# Mutations in an antibody Fv modelled against a Kosakonia DUF5615 domain-containing protein

Target sequence: MTSNKRWLSFILAEEGTFDALLCKFERAFQQPLICRDDKGRYIARAVCQDFEIQVIDKQDRLSELLCDEHYVLDVIIASDDHFNEAFEARIKALLSDHAIQWTRRRWAPHSLS

Starting Fv, with heavy chain (HC) and light chain (LC) each numbered sequentially: VH: EVQLEQSGAELMKPGASVKISCKATGYDFGFLEMEWIKQRPGHSLEWIGEINLYFGSGYYNEKVKGKVTFTADASSNTAYMQLSSLTSEDSAVYYCARGDWILLYWGQGTTLTVSS VL: DIELTQSPATLSVTPGDSVSLSCRASQSGNIILHWYQQKSHESPRLLIKYNSKLESGIPSRFSGSGSGTDFTLSINSVETEDFGVYFCQQSLQDPLTFGGGTKLDIK

Computed backbone of the complex, before any changes:
């Protein structure tokens, strides 16, 4: 059975260090974030009760050019239970309650079938 | 590759309403949202807002509050933008656009002319 | 809203000239800026994404640079196919906003 994952992604407007941002996310989601090096970019992941998150560092350490991308939050859902506007509103409220600034959000494309 | 095909040019009278369509074809590799952009002659591009093609929910630039309504038909992968109470200020080319955080794919544009 | 001010409004050049187009943002920070080309009667075309990254299929004579509030699109050795209007656009926050455009004309 192929897992259909959907993403709710946010461009973050946080200017601090990646570590400082992860502390905000650990408080907000009440889960530890486990950081891994993904081909020269740090990605921190947490498994929440019924979804996962990943926080993506703006620094691409394999690039020798200016890296001025923003931090990104991906909220990863494994089923359509959270593929709705109520869940999006819940995530937005959680970010706001913990002073995590974001500028744009988007849902990932439809799963392939 | 992704292609966005918009409905044809419209000539309308003031006070009428019009609905512009944008059909996406090709393979889907971006976000589920479709952006709408307005360009009046001699003016810059103006972001109208976006619609989620799956939910059918829209997010609007505050400047178009009450003027524009987005809808979608997920089964045909088509987005719609309705403009109401048309005035000469609504005369413009309207684009749909899509991409991964950027406006990579653009429709061909739909020219709307509002004249008495 | 983030306002983008482009200058000059019109730039007249001879093919072979090198030019720079300016885009200034109303606020500083980590602006996410893109550049588009629009030829007469055509849809905009993405040239430069994320401040300085060249989009696939765009000639290498185009480049983007800048930081803070000041951004530049450069065209080395303008070709006749390059005439048109150039827009900068920010996608840092909603509403998405565009600069007023710079028209690149043949002298």
């Amino acid at each position: 059975m192929t897992s259909n994952k959907r993403w709710l992604s946010f461009i973050l407007a946080e200017e601090g260090t990646f570590d400082a941002l992860l502390c905000k996310f650990e408080r907000a989601f009440q889960q530890p974030l486990i950081c891994r090096d993904d081909k020269g970019r740090y990605i921190a992941r947490a498994v929440c009760q019924d979804f996962e998150i990943q926080v993506i560092d703006k620094q691409d350490r394999l690039s020798e050019l200016l890296c001025d991308e923003h931090y990104v939050l991906d909220v990863i859902i494994a089923s359509d239970d959270h593929f709705n506007e109520a869940f999006e509103a819940r995530i937005k409220a959680l970010l706001s309650d913990h002073a995590i600034q974001w500028t744009r959000r988007r849902w990932a494309p439809h799963s392939l079938s | 590759e992704v292609q966005l095909e918009q409905s044809g040019a419209e000539l309308m009278k003031p006070g009428a309403s019009v609905k512009i369509s944008c059909k996406a074809t090709g393979y889907d590799f971006g976000f589920l949202e479709m952006e709408w952009i307005k360009q009046r002659p001699g003016h810059s591009l103006e972001w109208i807002g976006e619609i989620n093609l799956y939910f059918g929910s829209g997010y609007y630039n505050e400047k178009v509050k009450g003027k524009v309504t987005f809808t979608a038909d997920a089964s045909s992968n088509t987005a719609y933008m309705q403009l109401s109470s048309l005035t000469s200020e609504d005369s413009a080319v309207y684009y749909c656009a899509r991409g991964d955080w950027i406006l990579l794919y653009w429709g061909q544009g739909t020219t709307l002319t509002v004249s008495s | 809203d983030i306002e983008l001010t482009q200058s000059p409004a019109t730039l007249s050049v001879t093919p072979g000239d090198s030019v720079s187009l300016s885009c200034r943002a109303s606020q500083s920070g980590n602006i996410i800026l893109h550049w588009y080309q629009q030829k007469s009667h055509e849809s905009p075309r993405l040239l430069i994404k994320y401040n300085s990254k060249l989009e696939s299929g765009i000639p290498s004579r185009f480049s983007g640079s800048g930081s803070g509030t000041d951004f530049t699109l450069s065209i080395n050795s303008v070709e006749t196919e390059d005439f048109g209007v150039y827009f900068c656009q920010q996608s840092l926050q909603d509403p998405l906003t565009f600069g007023g455009g710079t028209k690149l004309d043949i002298k």

All structures and effects described here were predicted, and none was measured.

## LC D to N at position 94

Changing LC D to N at position 94 made predicted binding stronger. In CDR-L3, a salt bridge with target R104 became a hydrogen bond. HC D100 gained a salt bridge with target R106, while HC E35 and E50 each lost one. These mixed changes did not clearly explain the gain. The variant became the current lead.

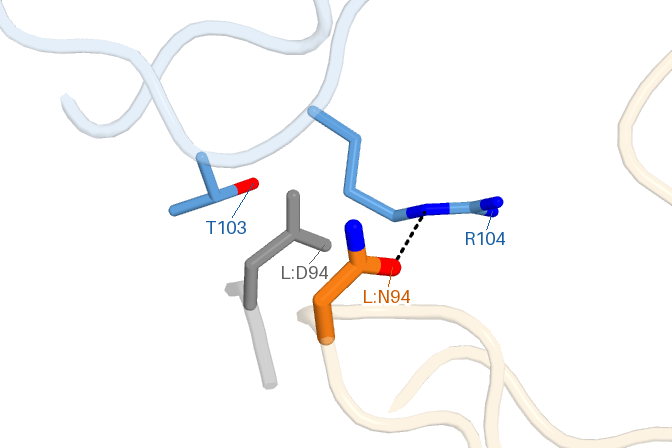
LC D to N at position 94 with target T103 and R104 (old side chain gray, new orange, target blue). Throughout, dashed lines are the polar contacts of just the one model drawn; the text goes by what most predictions agree on, which may be fewer bonds.

## LC N to K at position 30 and S to E at position 91

Combining LC N to K at position 30 with S to E at position 91 was computed to be unfavorable. LC N30 had rested against target E69 and H70, and the LC S91 backbone had hydrogen-bonded to target R104. The variant could not be placed reliably, leaving the effect of each new charge unknown.

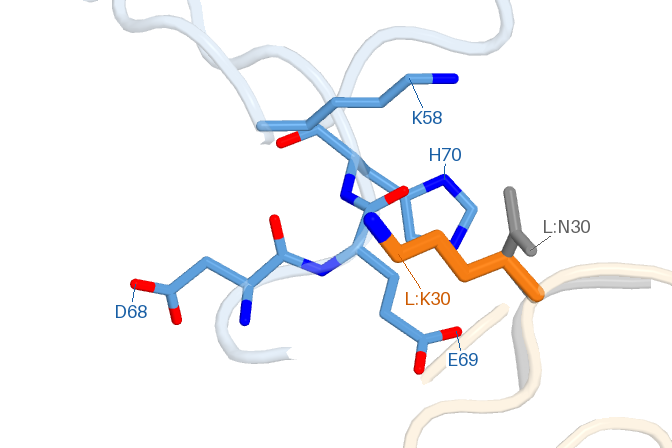
LC N to K at position 30, overlaid on the earlier pose, with target K58, D68, E69 and H70.

## HC L to F at position 32, HC S to N at position 57 and LC L to V at position 92

With HC L to F at position 32, HC S to N at position 57 and LC L to V at position 92, predicted binding was far weaker. The original residues had contacted, respectively, target F83, W107 and P109; E85; and H70 and T103. No dependable structure emerged, and no single mutation could be blamed.

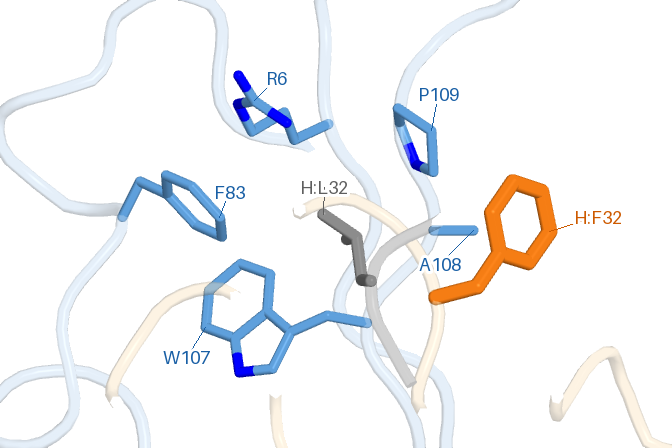
HC L to F at position 32, overlaid on the earlier pose, with target R6, F83, W107, A108 and P109.

## HC Y to F at position 59 and LC L to F at position 96

The modelled interface deteriorated with HC Y to F at position 59 and LC L to F at position 96. HC Y59 had hydrogen-bonded to target R105, and LC L96 had lain against target R104. The missing hydroxyl or the added bulk may have mattered, but the binding mode was too uncertain to tell.

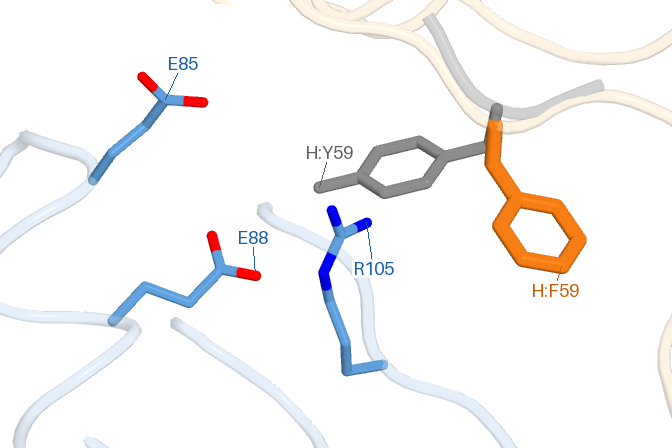
HC Y to F at position 59 with target E85, E88 and R105.

## HC L to I at position 32 and N to I at position 52

HC L to I at position 32 and N to I at position 52 together gave a variant more likely to bind, by the model. In CDR-H1, I32 kept only P109 of the leucine's target partners. In CDR-H2, I52 grazed target E88, R105 and W107, where asparagine had grazed only W107. HC Y59 lost its hydrogen bond to target R105. The contacts offered no clear reason for the gain, but both mutations entered the current lead.

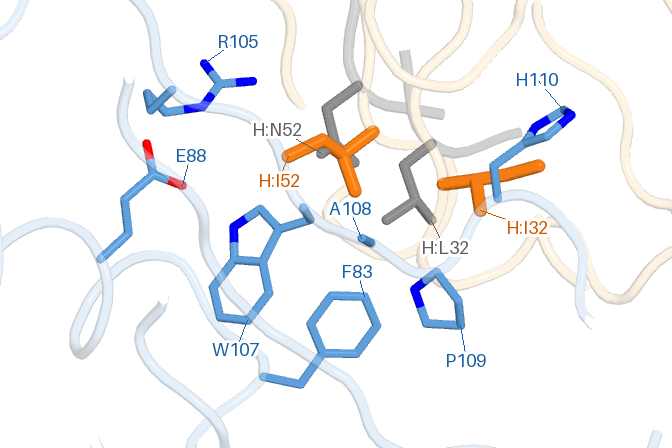
HC L to I at position 32 and N to I at position 52 with target F83, R105, W107 and P109.

## HC F to R at position 31

Predicted binding was weaker after HC F to R at position 31. The phenylalanine had packed against target R6 and P109. Arginine reached target F83 and formed a salt bridge with D80, but left P109 and brought its charge close to R6. Repulsion and lost ring packing plausibly outweighed the new ion pair.

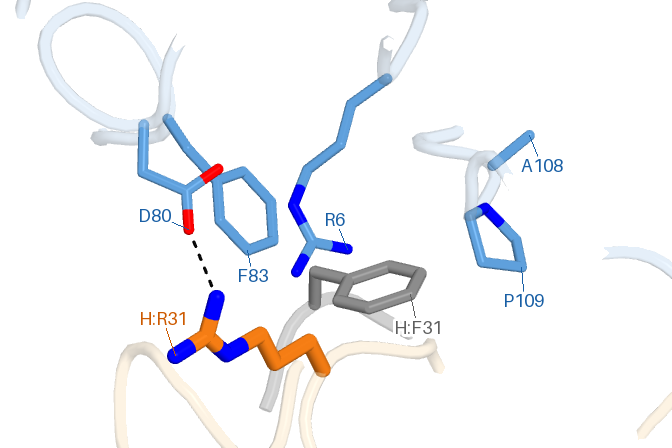
HC F to R at position 31 with target R6, D80, F83 and P109.

## HC D to N at position 100, LC N to Y at position 30 and LC L to F at position 92

HC D to N at position 100, LC N to Y at position 30 and LC L to F at position 92 were jointly computed to be highly unfavorable. HC D100 had only brushed target R106, while both LC residues had packed against target H70. Two rings may have crowded that histidine, although no reliable complex was available to confirm this.

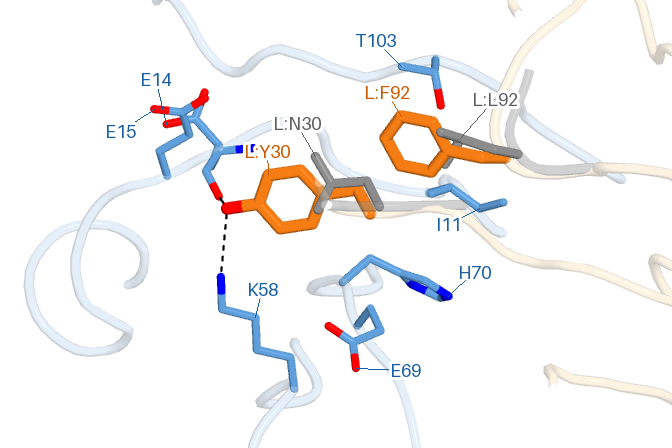
LC N to Y at position 30 and L to F at position 92 with target E69, H70 and T103.

## LC L to K at position 96

LC L to K at position 96 left the Fv far less likely to bind, by the model. The leucine had supplied a nonpolar surface for target R104. The variant's placement was unresolved, but lysine would probably have put a repelling charge beside that arginine.

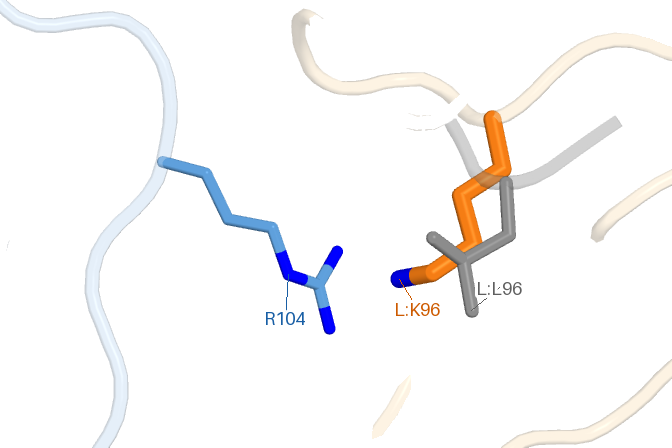
LC L to K at position 96 with target R104.

## HC Y to R at position 59

HC Y to R at position 59 weakened predicted binding. The tyrosine had lightly touched target E85, E88 and R105. Arginine packed against R105 but sat near the positive charges of both that residue and target K92, suggesting an electrostatic penalty.

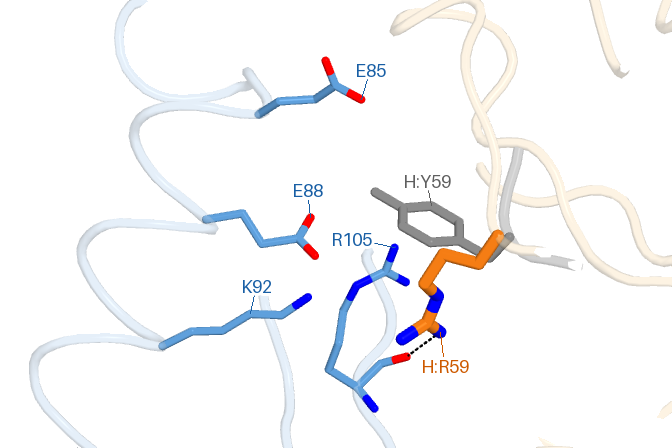
HC Y to R at position 59 with target E85, E88, K92 and R105.

## HC E to L at position 33

The modelled interface deteriorated sharply upon HC E to L at position 33. The glutamate had formed salt bridges with target R105 and R106 and a hydrogen bond to the W107 backbone. Leucine's side chain could supply none of these, which probably explained why no convincing complex was found.

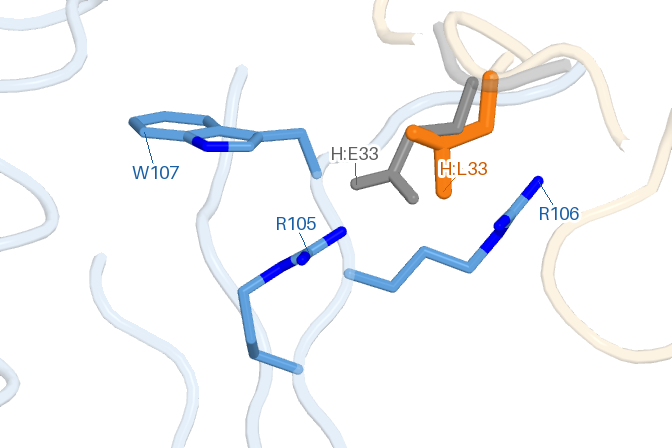
HC E to L at position 33, overlaid on the earlier pose, with target R105, R106 and W107.

## LC G to D at position 29

Mutating LC G to D at position 29 was computed to be unfavorable. The glycine had no consistent target contact. Aspartate only skimmed target H70, and neighboring LC N30 lost its packing there, so the added side chain may have disturbed CDR-L1.

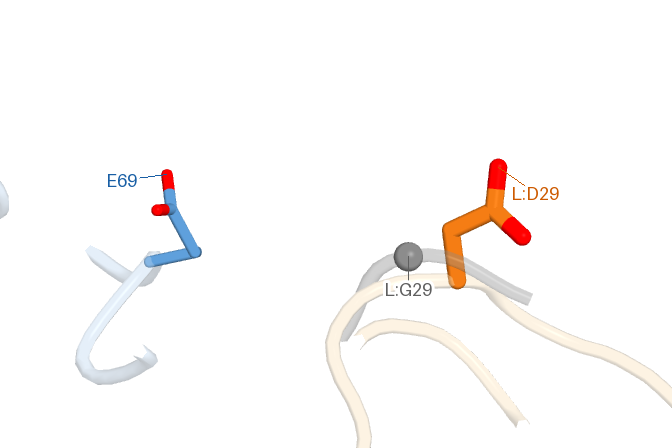
LC G to D at position 29 with target E69.

## HC I to N at position 32, Y to H at position 54 and I to A at position 102

The modelled interface improved with HC I to N at position 32, Y to H at position 54 and I to A at position 102. N32 traded contact with target P109 for packing against F83 and W107 and hydrogen bonds to R6 and the A108 backbone. HC H54 kept the contact with target F83, and position 102 remained without a stable partner. Elsewhere, HC E50 regained its salt bridge with target R104, and HC Y59 hydrogen-bonded to target K92. The richer polar network may have helped, though no mutation was isolated. All three were carried forward.

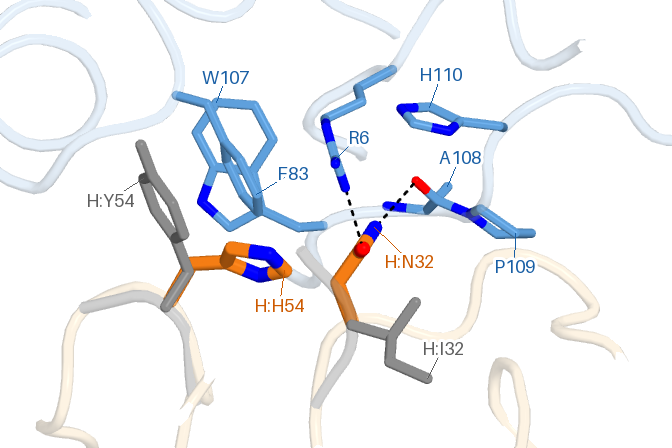
HC I to N at position 32 and Y to H at position 54 with target R6, F83, W107 and A108.

## HC F to D at position 55 and Y to F at position 59

Predicted binding became much weaker with HC F to D at position 55 and Y to F at position 59. F55 had covered target F83, N84, E85 and W107, while Y59 had hydrogen-bonded to target E88 and K92. The model settled on no clear arrangement. Plausible costs included the lost ring, an acid near E85 and the missing hydroxyl.

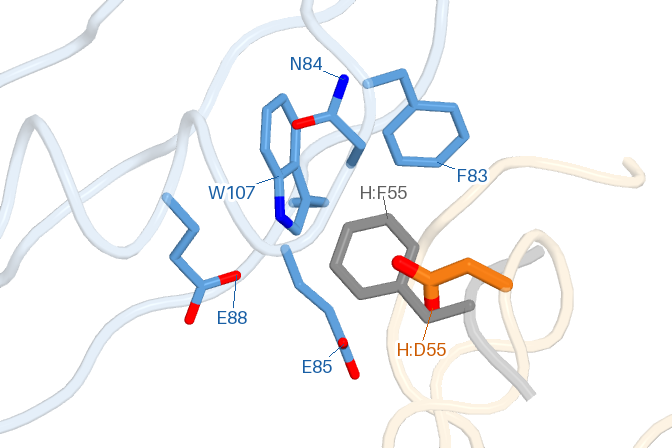
HC F to D at position 55, overlaid on the earlier pose, with target F83, N84, E85 and W107.

## HC N to L at position 32, HC I to N at position 52 and LC N to D at position 94

Restoring three starting residues, through HC N to L at position 32, HC I to N at position 52 and LC N to D at position 94, made the Fv far less likely to bind, by the model. LC D94 recovered its salt bridge with target R104, but the Fv shifted. HC positions 32 and 52, which had both touched target F83, lost steady contact, and HC Y59 lost its hold on target E88, K92 and R105. One ion pair apparently could not compensate.

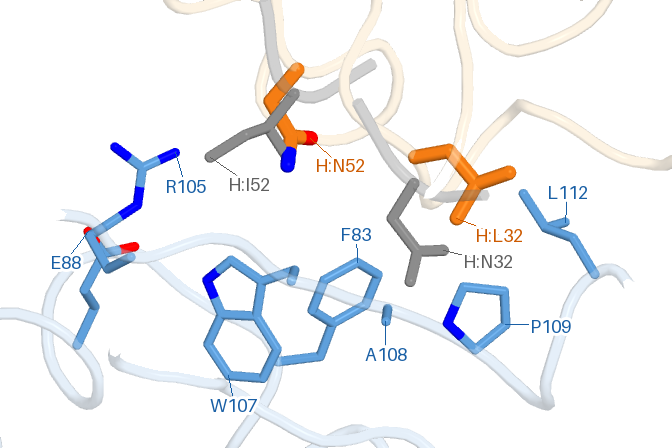
HC N to L at position 32 and I to N at position 52 with target F83, R105 and W107.

## HC N to Y at position 32

HC N to Y at position 32 strengthened predicted binding. Tyrosine gave up the asparagine's hydrogen bonds and its packing with target F83 and W107, lying instead against P109 and H110. HC F31 gained contact with target R6, and HC W101 exchanged target R105 for L112. A broad ring may have suited this proline and histidine surface, although phenylalanine had earlier appeared here in an unfavorable triple variant. Y32 joined the current lead.

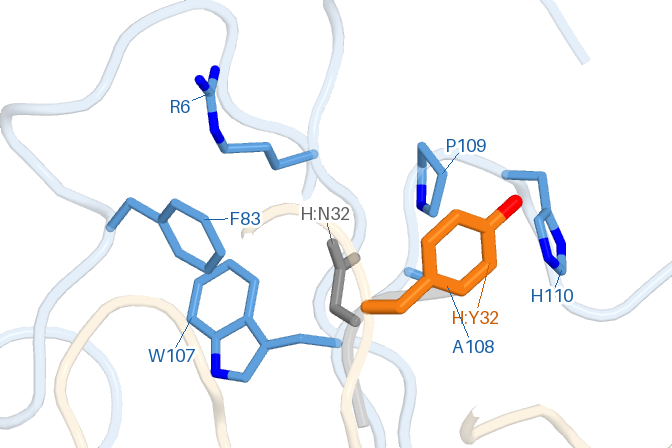
HC N to Y at position 32 with target F83, W107, P109 and H110.

## HC E to L at position 50

With HC E to L at position 50, the modelled interface deteriorated. Salt bridges with target R104 and R105 gave way to glancing contacts. HC D100 gained a salt bridge with target R106 as HC E35 lost one. The adjacent arginines seemed to need the negative charge at position 50.

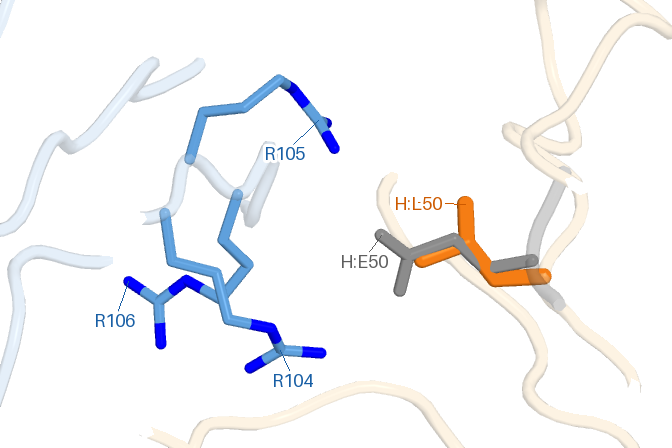
HC E to L at position 50 with target R104, R105 and R106.

## The resulting design

The best design carried HC Y32, I52, H54 and A102, and LC N94. Its interface was modelled with confidence, and its predicted binding was far stronger than that of the starting Fv.

Final sequence: VH: EVQLEQSGAELMKPGASVKISCKATGYDFGFYEMEWIKQRPGHSLEWIGEIILHFGSGYYNEKVKGKVTFTADASSNTAYMQLSSLTSEDSAVYYCARGDWALLYWGQGTTLTVSS VL: DIELTQSPATLSVTPGDSVSLSCRASQSGNIILHWYQQKSHESPRLLIKYNSKLESGIPSRFSGSGSGTDFTLSINSVETEDFGVYFCQQSLQNPLTFGGGTKLDIK

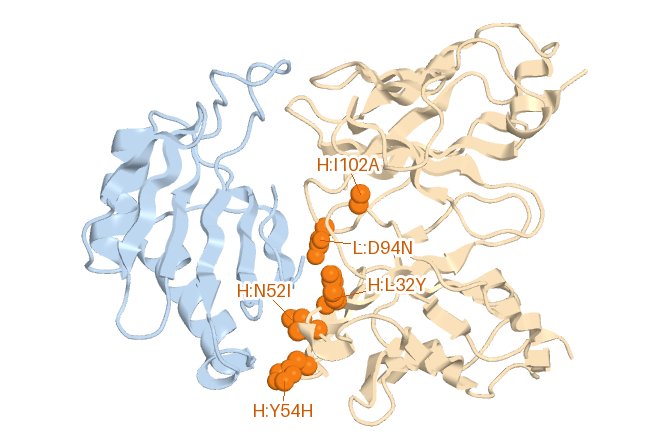
The final complex, with the target pale blue, the binder pale orange and side chains differing from the start as orange spheres.

## What the predictions favored

The interface centered on the target strand from R104 to W107. The predictions favored acidic HC residues facing its arginines: leucine at position 33 or 50 was unfavorable, and E35 supplied further salt bridges. Around target R104, they also favored neutral asparagine at LC 94 and nonpolar leucine at LC 96.

Aromatic residues flanked this core, with HC F31 and Y32 at target P109, HC F55 at F83 and W107, and HC W101 at I11 and L112. HC Y59 offered hydrogen bonds to target E88 and K92. The support for F55 came only from a double mutation, and W101 was never varied.

The predictions argued against positive charge at HC 31, HC 59 and LC 96, each beside a target arginine. Near target H70, they favored keeping LC G29 and, on the weaker evidence of combined mutations, LC N30 and L92.